# Reshaping a nanobody against Acinetobacter TusB

The target is the sulfurtransferase TusB from Acinetobacter.

Target sequence: MQSISTLYIVQASFARIEQCLVELEHLIQPQDAVILMEDSVFALSLPVENHPMEKLQVLYVLESDAHLIPAHLSTLVNIINYVDFAQMVQNAEKVITWK

Starting nanobody, numbered sequentially rather than by an antibody scheme: DVQLVESGGGVVQPGGSLRLSCVASGYTGSFAIMGWYRQAPGKEREKVAHITSSGSAYYADSAKGRFTISRDESKNTVYLQMNSLRPEDTAAYYCRAIIALTFAVYWGQGTLVTVSS

This is the structural model for those sequences.
């Protein structure tokens, strides 16, 4: 029933990733989703006090990047395979790459 | 209208085992994620495990080594095999599914697991 309004594909460099999450915190709405890719998965290791993930309830990581998730944080994310990610992209109302 | 119905909960002694089942109805496509959450009285709901459409399983630290999630794609069913149960596993267990077509999220009504002497 509920579909994704905006899918944010985060592909930020190490230097940009903290700022990208601050920017997304201000844009995210309840119907949106965020997928962290490659080095952006390291955002999960940022300090908890201002951790944007407490405000992002639908956070995704590809199976191919799952090894980058800190073990104690694996329950904060949804892990999906590439085939299902392709479906996510096709069915989201908007898709935005956030670098 | 997708519905998730859990079963298999009950009362068991410490060290015992239970197998939970969750059957999805009202949808014939694939699920991107199926999983299990639990909520103990006075606590926030927490993820126990989830399984992808390719069969890869991911577990919370509290479940690793004791619980096994599996799915039967032909029956749109996900299972949670719970072994070596402890009193702290006492909770309502909820099935959650995300459909692949729209990424819509569905929850079951819950099944109660009580582990006590």
């Amino acid at each position: 029933m509920q579909s994704i309004s905006t899918l944010y594909i985060v592909q930020a460099s190490f230097a940009r990733i903290e700022q990208c999450l601050v920017e997304l915190e201000h844009l995210i709405q309840p119907q949106d989703a965020v997928i962290l890719m490659e080095d952006s998965v390291f955002a999960l290791s940022l300090p908890v006090e201002n951790h944007p993930m407490e405000k992002l309830q639908v956070l995704y990581v590809l199976e191919s990047d799952a090894h980058l998730i800190p073990a104690h944080l694996s329950t904060l994310v949804n892990i999906i395979n590439y085939v299902d990610f392709a479906q996510m992209v096709q069915n989201a109302e908007k898709v935005i790459t956030w670098k | 209208d997708v519905q998730l119905v859990e079963s298999g909960g009950g009362v068991v002694q410490p060290g015992g085992s239970l197998r939970l089942s969750c059957v999805a109805s009202g949808y014939t496509g694939s699920f991107a994620i199926m999983g299990w959450y639990r909520q103990a009285p006075g606590k926030e709901r927490e993820k126990v495990a989830h399984i992808t459409s390719s069969g890869s399983a991911y577990y919370a630290d509290s479940a690793k080594g004791r619980f096994t999630i599996s799915r039967d794609e032909s029956k749109n069913t996900v299972y949670l095999q719970m072994n070596s149960l402890r009193p702290e596993d006492t909770a309502a267990y909820y099935c959650r599914a995300i459909i692949a077509l729209t990424f819509a999220v569905y929850w079951g009504q819950g099944t109660l697991v009580t582990v006590s002497s």

Every structure and outcome below is computed, so each verdict comes from a model and none from an experiment.

## Round 1

The nanobody takes lysine in place of Ser56 in CDR2 and glycine in place of Leu101 in CDR3. The pair is predicted to be neutral, and the starting design remains the reference, the best design so far.

Lys56 gives up serine's hydrogen bond to target Glu63 and only grazes that residue, despite their opposite charges. Gly101 keeps a backbone hydrogen bond to target Asn91 and adds one to Gln87. The loss and gain may cancel.

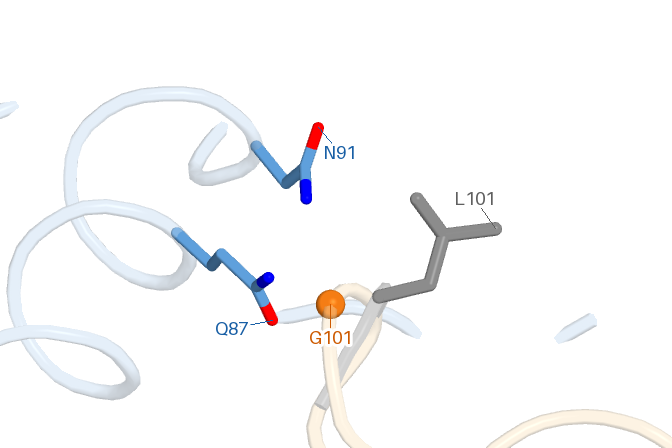
Glycine in place of Leu101 near target Gln87 and Asn91, with the old side chain gray, the new residue orange and target residues blue. Here and below, any dashes link polar atoms that lie close in one sampled model; only those that persist from model to model count as bonds in the text.

## Round 2

Alanine in place of Ser56 comes with two CDR3 swaps, proline in place of Ala100 and tyrosine in place of Ala104. Predicted affinity is far lower, and the reference stands.

The variant has no reliable docked structure. Alanine cannot make Ser56's bond to target Glu63, but round 1 tolerates losing it. Ala100 only brushes the target and Ala104 has no steady contact, so a distorted CDR3 is a plausible cause.

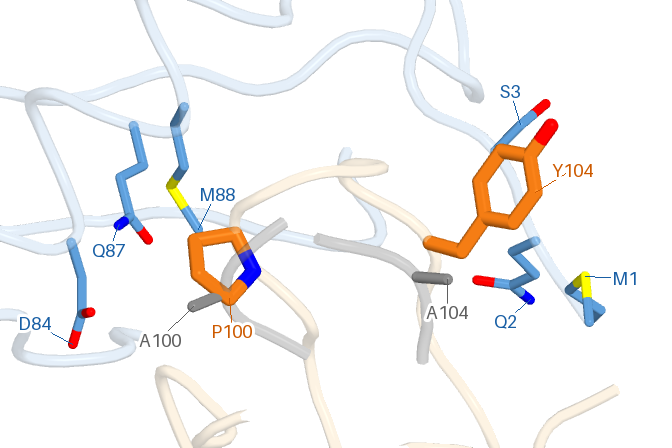
Proline in place of Ala100 and tyrosine in place of Ala104, with target Asp84, Gln87 and Met88.

## Round 3

CDR2 receives aspartate in place of Ser53 and arginine in place of Tyr58, and CDR3 serine in place of Thr102. The calculation strongly disfavors the set, which is dropped.

In the reference, Ser53 hydrogen-bonds to target Asn81 and Asp84, Tyr58 rests on target Ile79, and Thr102 on target Ser3. The variant's placement is uncertain, but an aspartate beside Asp84 could bring like charges together.

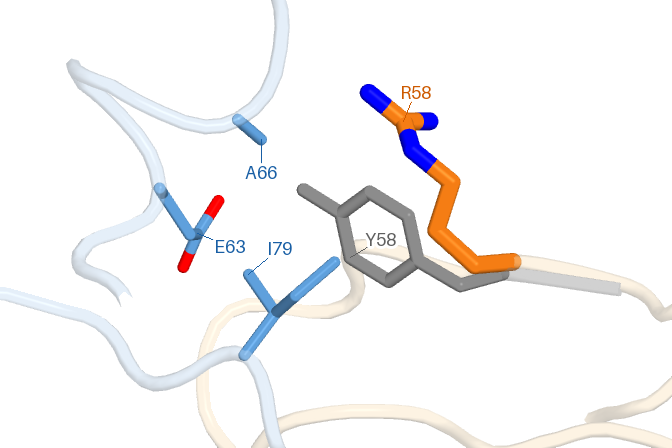
Arginine in place of Tyr58, overlaid on the reference pose near target Glu63 and Ile79.

## Round 4

With lysine in place of Ile33 in CDR1 and tyrosine in place of Thr52 in CDR2, the complex is predicted to be greatly destabilized. Neither swap is kept.

Ile33 lies against Asn78 and Ile80 on a target strand, while Thr52 skims Glu63, Ile79 and Ile80. No dependable pose emerges. Lysine may bury a charge on a partly hydrophobic surface, and tyrosine may be too bulky.

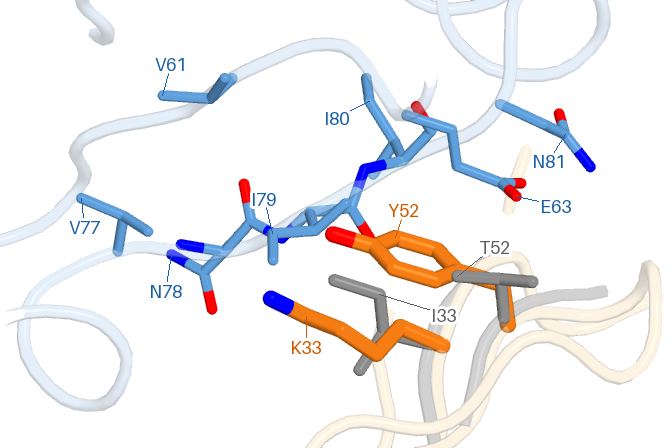
Lysine in place of Ile33 and tyrosine in place of Thr52, overlaid on the reference pose near target Asn78, Ile79 and Ile80.

## Round 5

The swaps are asparagine in place of Ser56 and, in CDR3, leucine in place of Phe103. Predicted affinity is lower, so the reference is unchanged.

Asn56 preserves the hydrogen bond to target Glu63 and also packs against it. Leu103 retains phenylalanine's contacts with target Ile4, Tyr60 and Met88 but trades Asp84 for Ala33, while the nanobody's Ala100 picks up Asp84. Leucine may fill this largely hydrophobic patch less well than an aromatic ring.

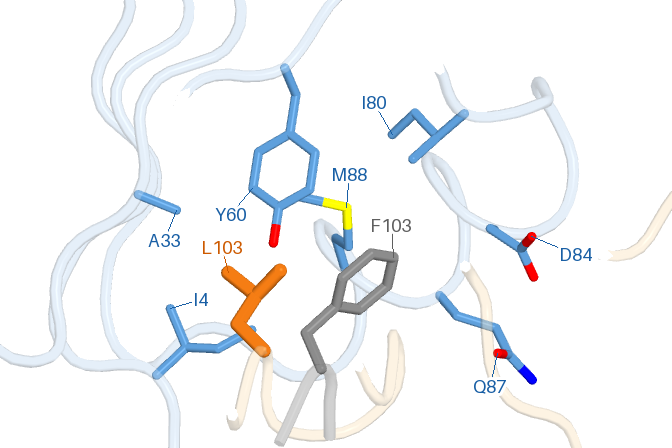
Leucine in place of Phe103 among target Ile4, Ala33, Tyr60, Asp84 and Met88.

## Round 6

This round combines glycine in place of Ser56, lysine in place of Ile98 and glycine in place of Ala104. The combination is computed to be highly unfavorable and is set aside.

The model cannot place the variant with confidence. Ser56's bond to target Glu63 is again removed, but the two CDR3 residues have little to lose, with Ile98 just reaching target Tyr60 and Asn78. The old contacts do not explain so large a drop.

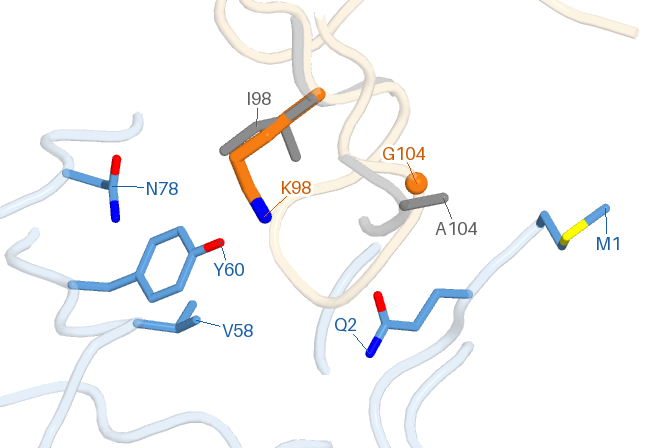
Lysine in place of Ile98 and glycine in place of Ala104, overlaid on the reference pose with target Val58, Tyr60 and Asn78.

## Round 7

Histidine in place of Ser54 in CDR2 accompanies tryptophan in place of Phe103. They are predicted to be strongly deleterious, and the reference holds.

Ser54 sits at the fringe of target Glu63 and Asn81, whereas Phe103 nestles among target Ile4, Tyr60, Asp84 and Met88. Both new side chains are larger, so crowding could explain why no trustworthy pose is found.

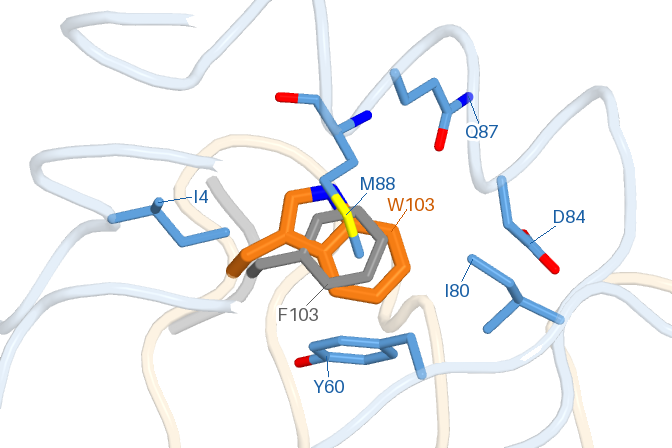
Tryptophan in place of Phe103, with target Ile4, Tyr60, Asp84 and Met88.

## Round 8

CDR1 takes arginine in place of both Ala32 and Ile33. Predicted affinity falls sharply, and the swaps are discarded.

Ala32 touches target Asp84, a conceivable salt-bridge partner for arginine, yet the variant finds no convincing pose. As in round 4, a long, charged side chain replaces Ile33 against target Asn78 and Ile80, which may be the shared problem.

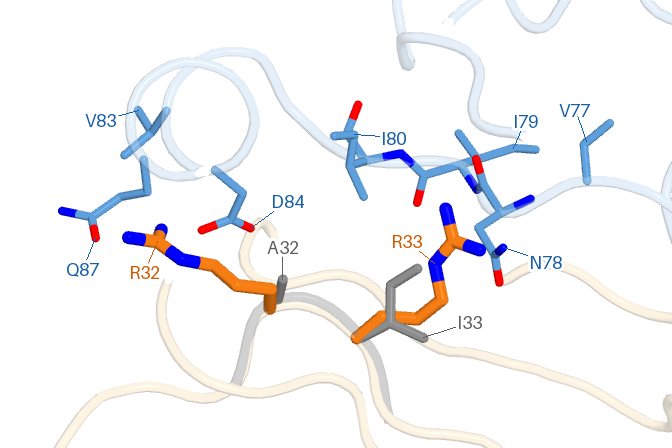
Arginine in place of Ala32 and Ile33, overlaid on the reference pose near target Asn78, Ile80 and Asp84.

## Round 9

Next come phenylalanine in place of Ala32 and arginine in place of Leu101. The calculation strongly favors this pair, and the variant becomes the reference.

Where alanine reaches only target Asp84, Phe32 also meets Tyr60, Ile80 and Met88, covering a hydrophobic patch between the target's strands and a helix. Arg101 loses the backbone hydrogen bond to target Asn91 and keeps only a glancing contact. The ring is the likelier source of the gain, though it is not tested alone.

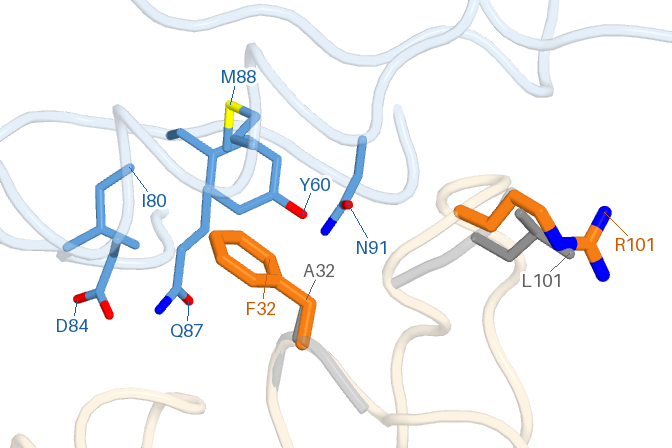
Phenylalanine in place of Ala32 and arginine in place of Leu101, with the old binder overlaid on the new pose near target Tyr60, Ile80, Met88 and Asn91.

## Round 10

Arginine in place of Ser54, asparagine in place of Tyr58 and methionine in place of Val105 are tried together. They are predicted to destabilize the complex severely and are not retained.

Since round 9, these residues have had new roles. Ser54 hydrogen-bonds to target Asn81 and Asp84 and touches Val83. Tyr58 hydrogen-bonds to target Glu63 and packs against it and Ile79, while Val105 in CDR3 leans on target Gln57. Disturbing all three may be why the docking becomes uncertain.

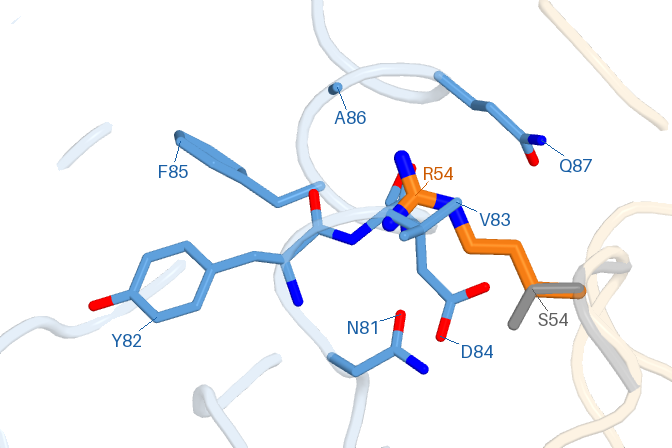
Arginine in place of Ser54, overlaid on the reference pose near target Asn81, Val83 and Asp84.

## Round 11

CDR2 receives tyrosine in place of Thr52 and serine in place of Tyr58. Predicted affinity is much lower, leaving the reference as it is.

Thr52 now sits against target Asp84 and hydrogen-bonds to it, a fit that tyrosine probably cannot copy. Serine is likely too short to reproduce Tyr58's contacts with target Glu63 and Ile79. The variant has no well-defined pose in which to check either idea.

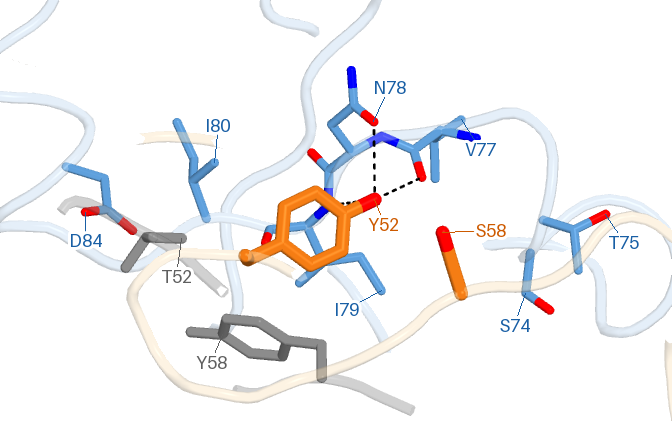
Tyrosine in place of Thr52 and serine in place of Tyr58, with target Ile79, Ile80 and Asp84.

## Round 12

The nanobody takes leucine in place of Phe32 and, in CDR3, proline in place of Ile99. The change is predicted to be beneficial, and both swaps enter the reference.

Leu32 keeps target Tyr60 and Met88 but lets go of Ile80 and Asp84. Position 99 has no steady target contact before or after, yet its neighbors gain backbone hydrogen bonds, Ala100 to target Asn91 and Phe103 to target Gln31. Framework Lys47 loses one to target Thr75. Proline may help indirectly by shaping CDR3.

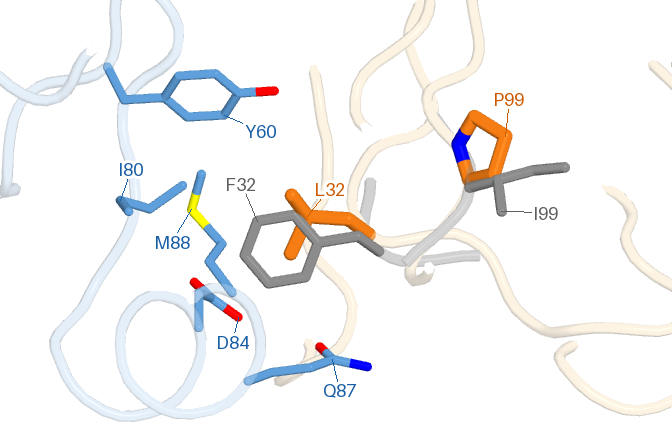
Leucine in place of Phe32 and proline in place of Ile99, with target Tyr60, Ile80, Asp84 and Met88.

## Round 13

Isoleucine in place of Leu32 is paired with proline in place of Ile98. The result is computed to be unfavorable, so the round 12 design remains the reference.

The pose shifts. Ile32 adds contacts with Met1, Gln2 and Ile4 at the target's N-terminus, and Pro98 settles against target Val58. Meanwhile, Ser54 loses target Asn81 and Val83, and Lys47 stops packing against target Thr75. Contacts with a possibly mobile chain end may be poor compensation.

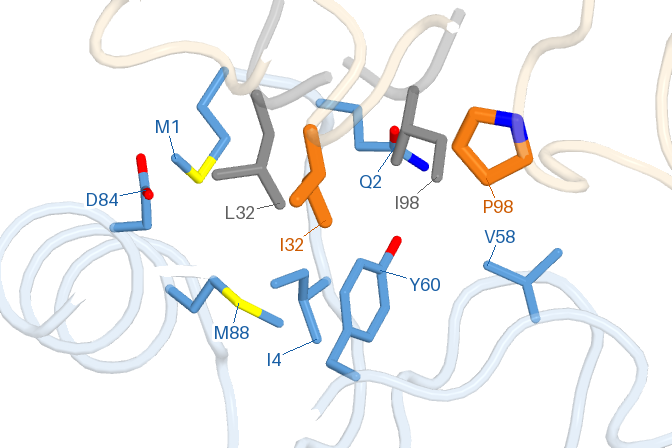
Isoleucine in place of Leu32 and proline in place of Ile98, with target Gln2, Ile4, Val58, Tyr60 and Met88.

## Round 14

With phenylalanine in place of Tyr58 and leucine in place of Arg101, predicted affinity is far lower. The reference stays.

Phe58 still lies against target Glu63 and Ile79 but has no hydroxyl to hydrogen-bond to the glutamate. Leu101 packs against target Asn91, which arginine only brushes. The missing hydrogen bond is the clearest loss, although removing arginine's charge could also matter.

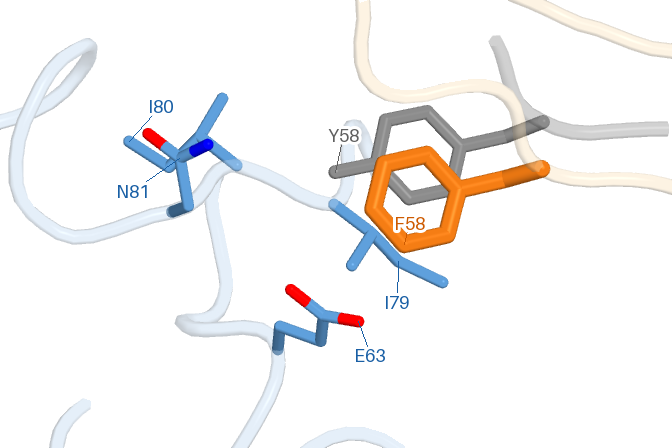
Phenylalanine in place of Tyr58 beside target Glu63 and Ile79.

## Round 15

The swaps are arginine in place of Tyr58, serine in place of Ala100 and glutamate in place of Arg101. The calculation disfavors them, and none is carried forward.

Arg58 keeps target Ile79 but forms no salt bridge with Glu63, which instead draws Ser56's hydrogen bond away from target Asn81. Ser100 loses the backbone bond to target Asn91, and Glu101 stays as peripheral as arginine. The nanobody's His50 also stops packing against target Asn78. Several modest losses may add up.

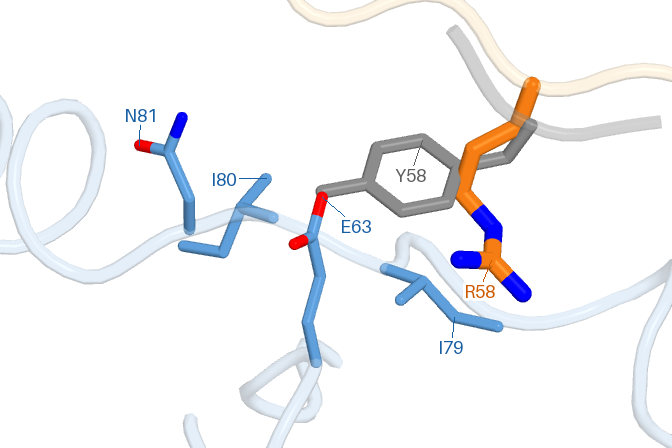
Arginine in place of Tyr58 beside target Glu63 and Ile79.

## Round 16

CDR1 takes glycine in place of Ser30 and phenylalanine in place of Leu32, and CDR3 arginine in place of Thr102. These swaps are predicted to stabilize the complex, and all three join the reference.

Phe32 regains target Ile80 and Asp84, while Gly30 and Arg102 make no steady contact where their predecessors made only faint ones. Framework Tyr37 and Lys47 gain contacts with target Thr75, and Ile98 with target Val58, but the two backbone bonds from round 12 disappear. Moving both to and from leucine at position 32 accompanies a predicted gain, so the partner swaps evidently matter.

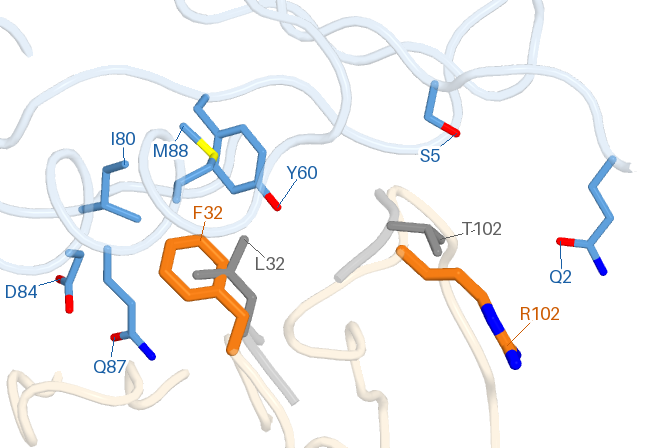
Phenylalanine in place of Leu32 and arginine in place of Thr102, with target Tyr60, Ile80, Asp84 and Met88.

## The final design

The round 16 design is the best overall, with a confidently modelled interface and far higher predicted affinity than the start. Its new residues are Gly30, Phe32, Pro99, Arg101 and Arg102.

Final sequence: DVQLVESGGGVVQPGGSLRLSCVASGYTGGFFIMGWYRQAPGKEREKVAHITSSGSAYYADSAKGRFTISRDESKNTVYLQMNSLRPEDTAAYYCRAIPARRFAVYWGQGTLVTVSS

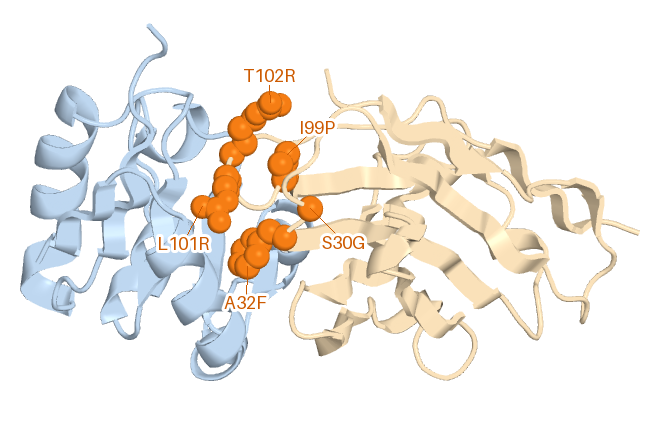
The final complex, with the target pale blue, the nanobody pale orange and the side chains that differ from the start as orange spheres.

## What the predictions favor against TusB

Every round combines swaps, so single-position preferences are inferences. The calculations favor a large hydrophobic residue, phenylalanine or leucine, at nanobody position 32 against target Tyr60 and Met88. Phe103 covers a neighboring surface that includes target Leu7, Ala33, Val58 and Met88, and Ile33 rests on target Asn78.

In CDR2, they favor small hydroxyl-bearing side chains: Thr52, Ser53, Ser54 and Ser56 together hydrogen-bond to target Asn81, Asp84 and Gln87. Tyr58 supplies both a ring for target Ile79 and a hydroxyl for Glu63. Framework Lys47 and CDR2 His50 bond to the target backbone at Val77 and Ile79, and Arg96 bonds to target Asn78, though none of these three is varied. In CDR3, Pro99 may shape the loop, and Arg101 ends up hydrogen-bonded to target Asn91.

The predictions advise against a positive charge at nanobody position 33, bulk at 52 or 54, and replacing Tyr58 or Phe103. Arginine placed near target Glu63 or Asp84 accompanies no predicted gain, so shape and hydrogen-bond geometry look like better guides here than charge matching.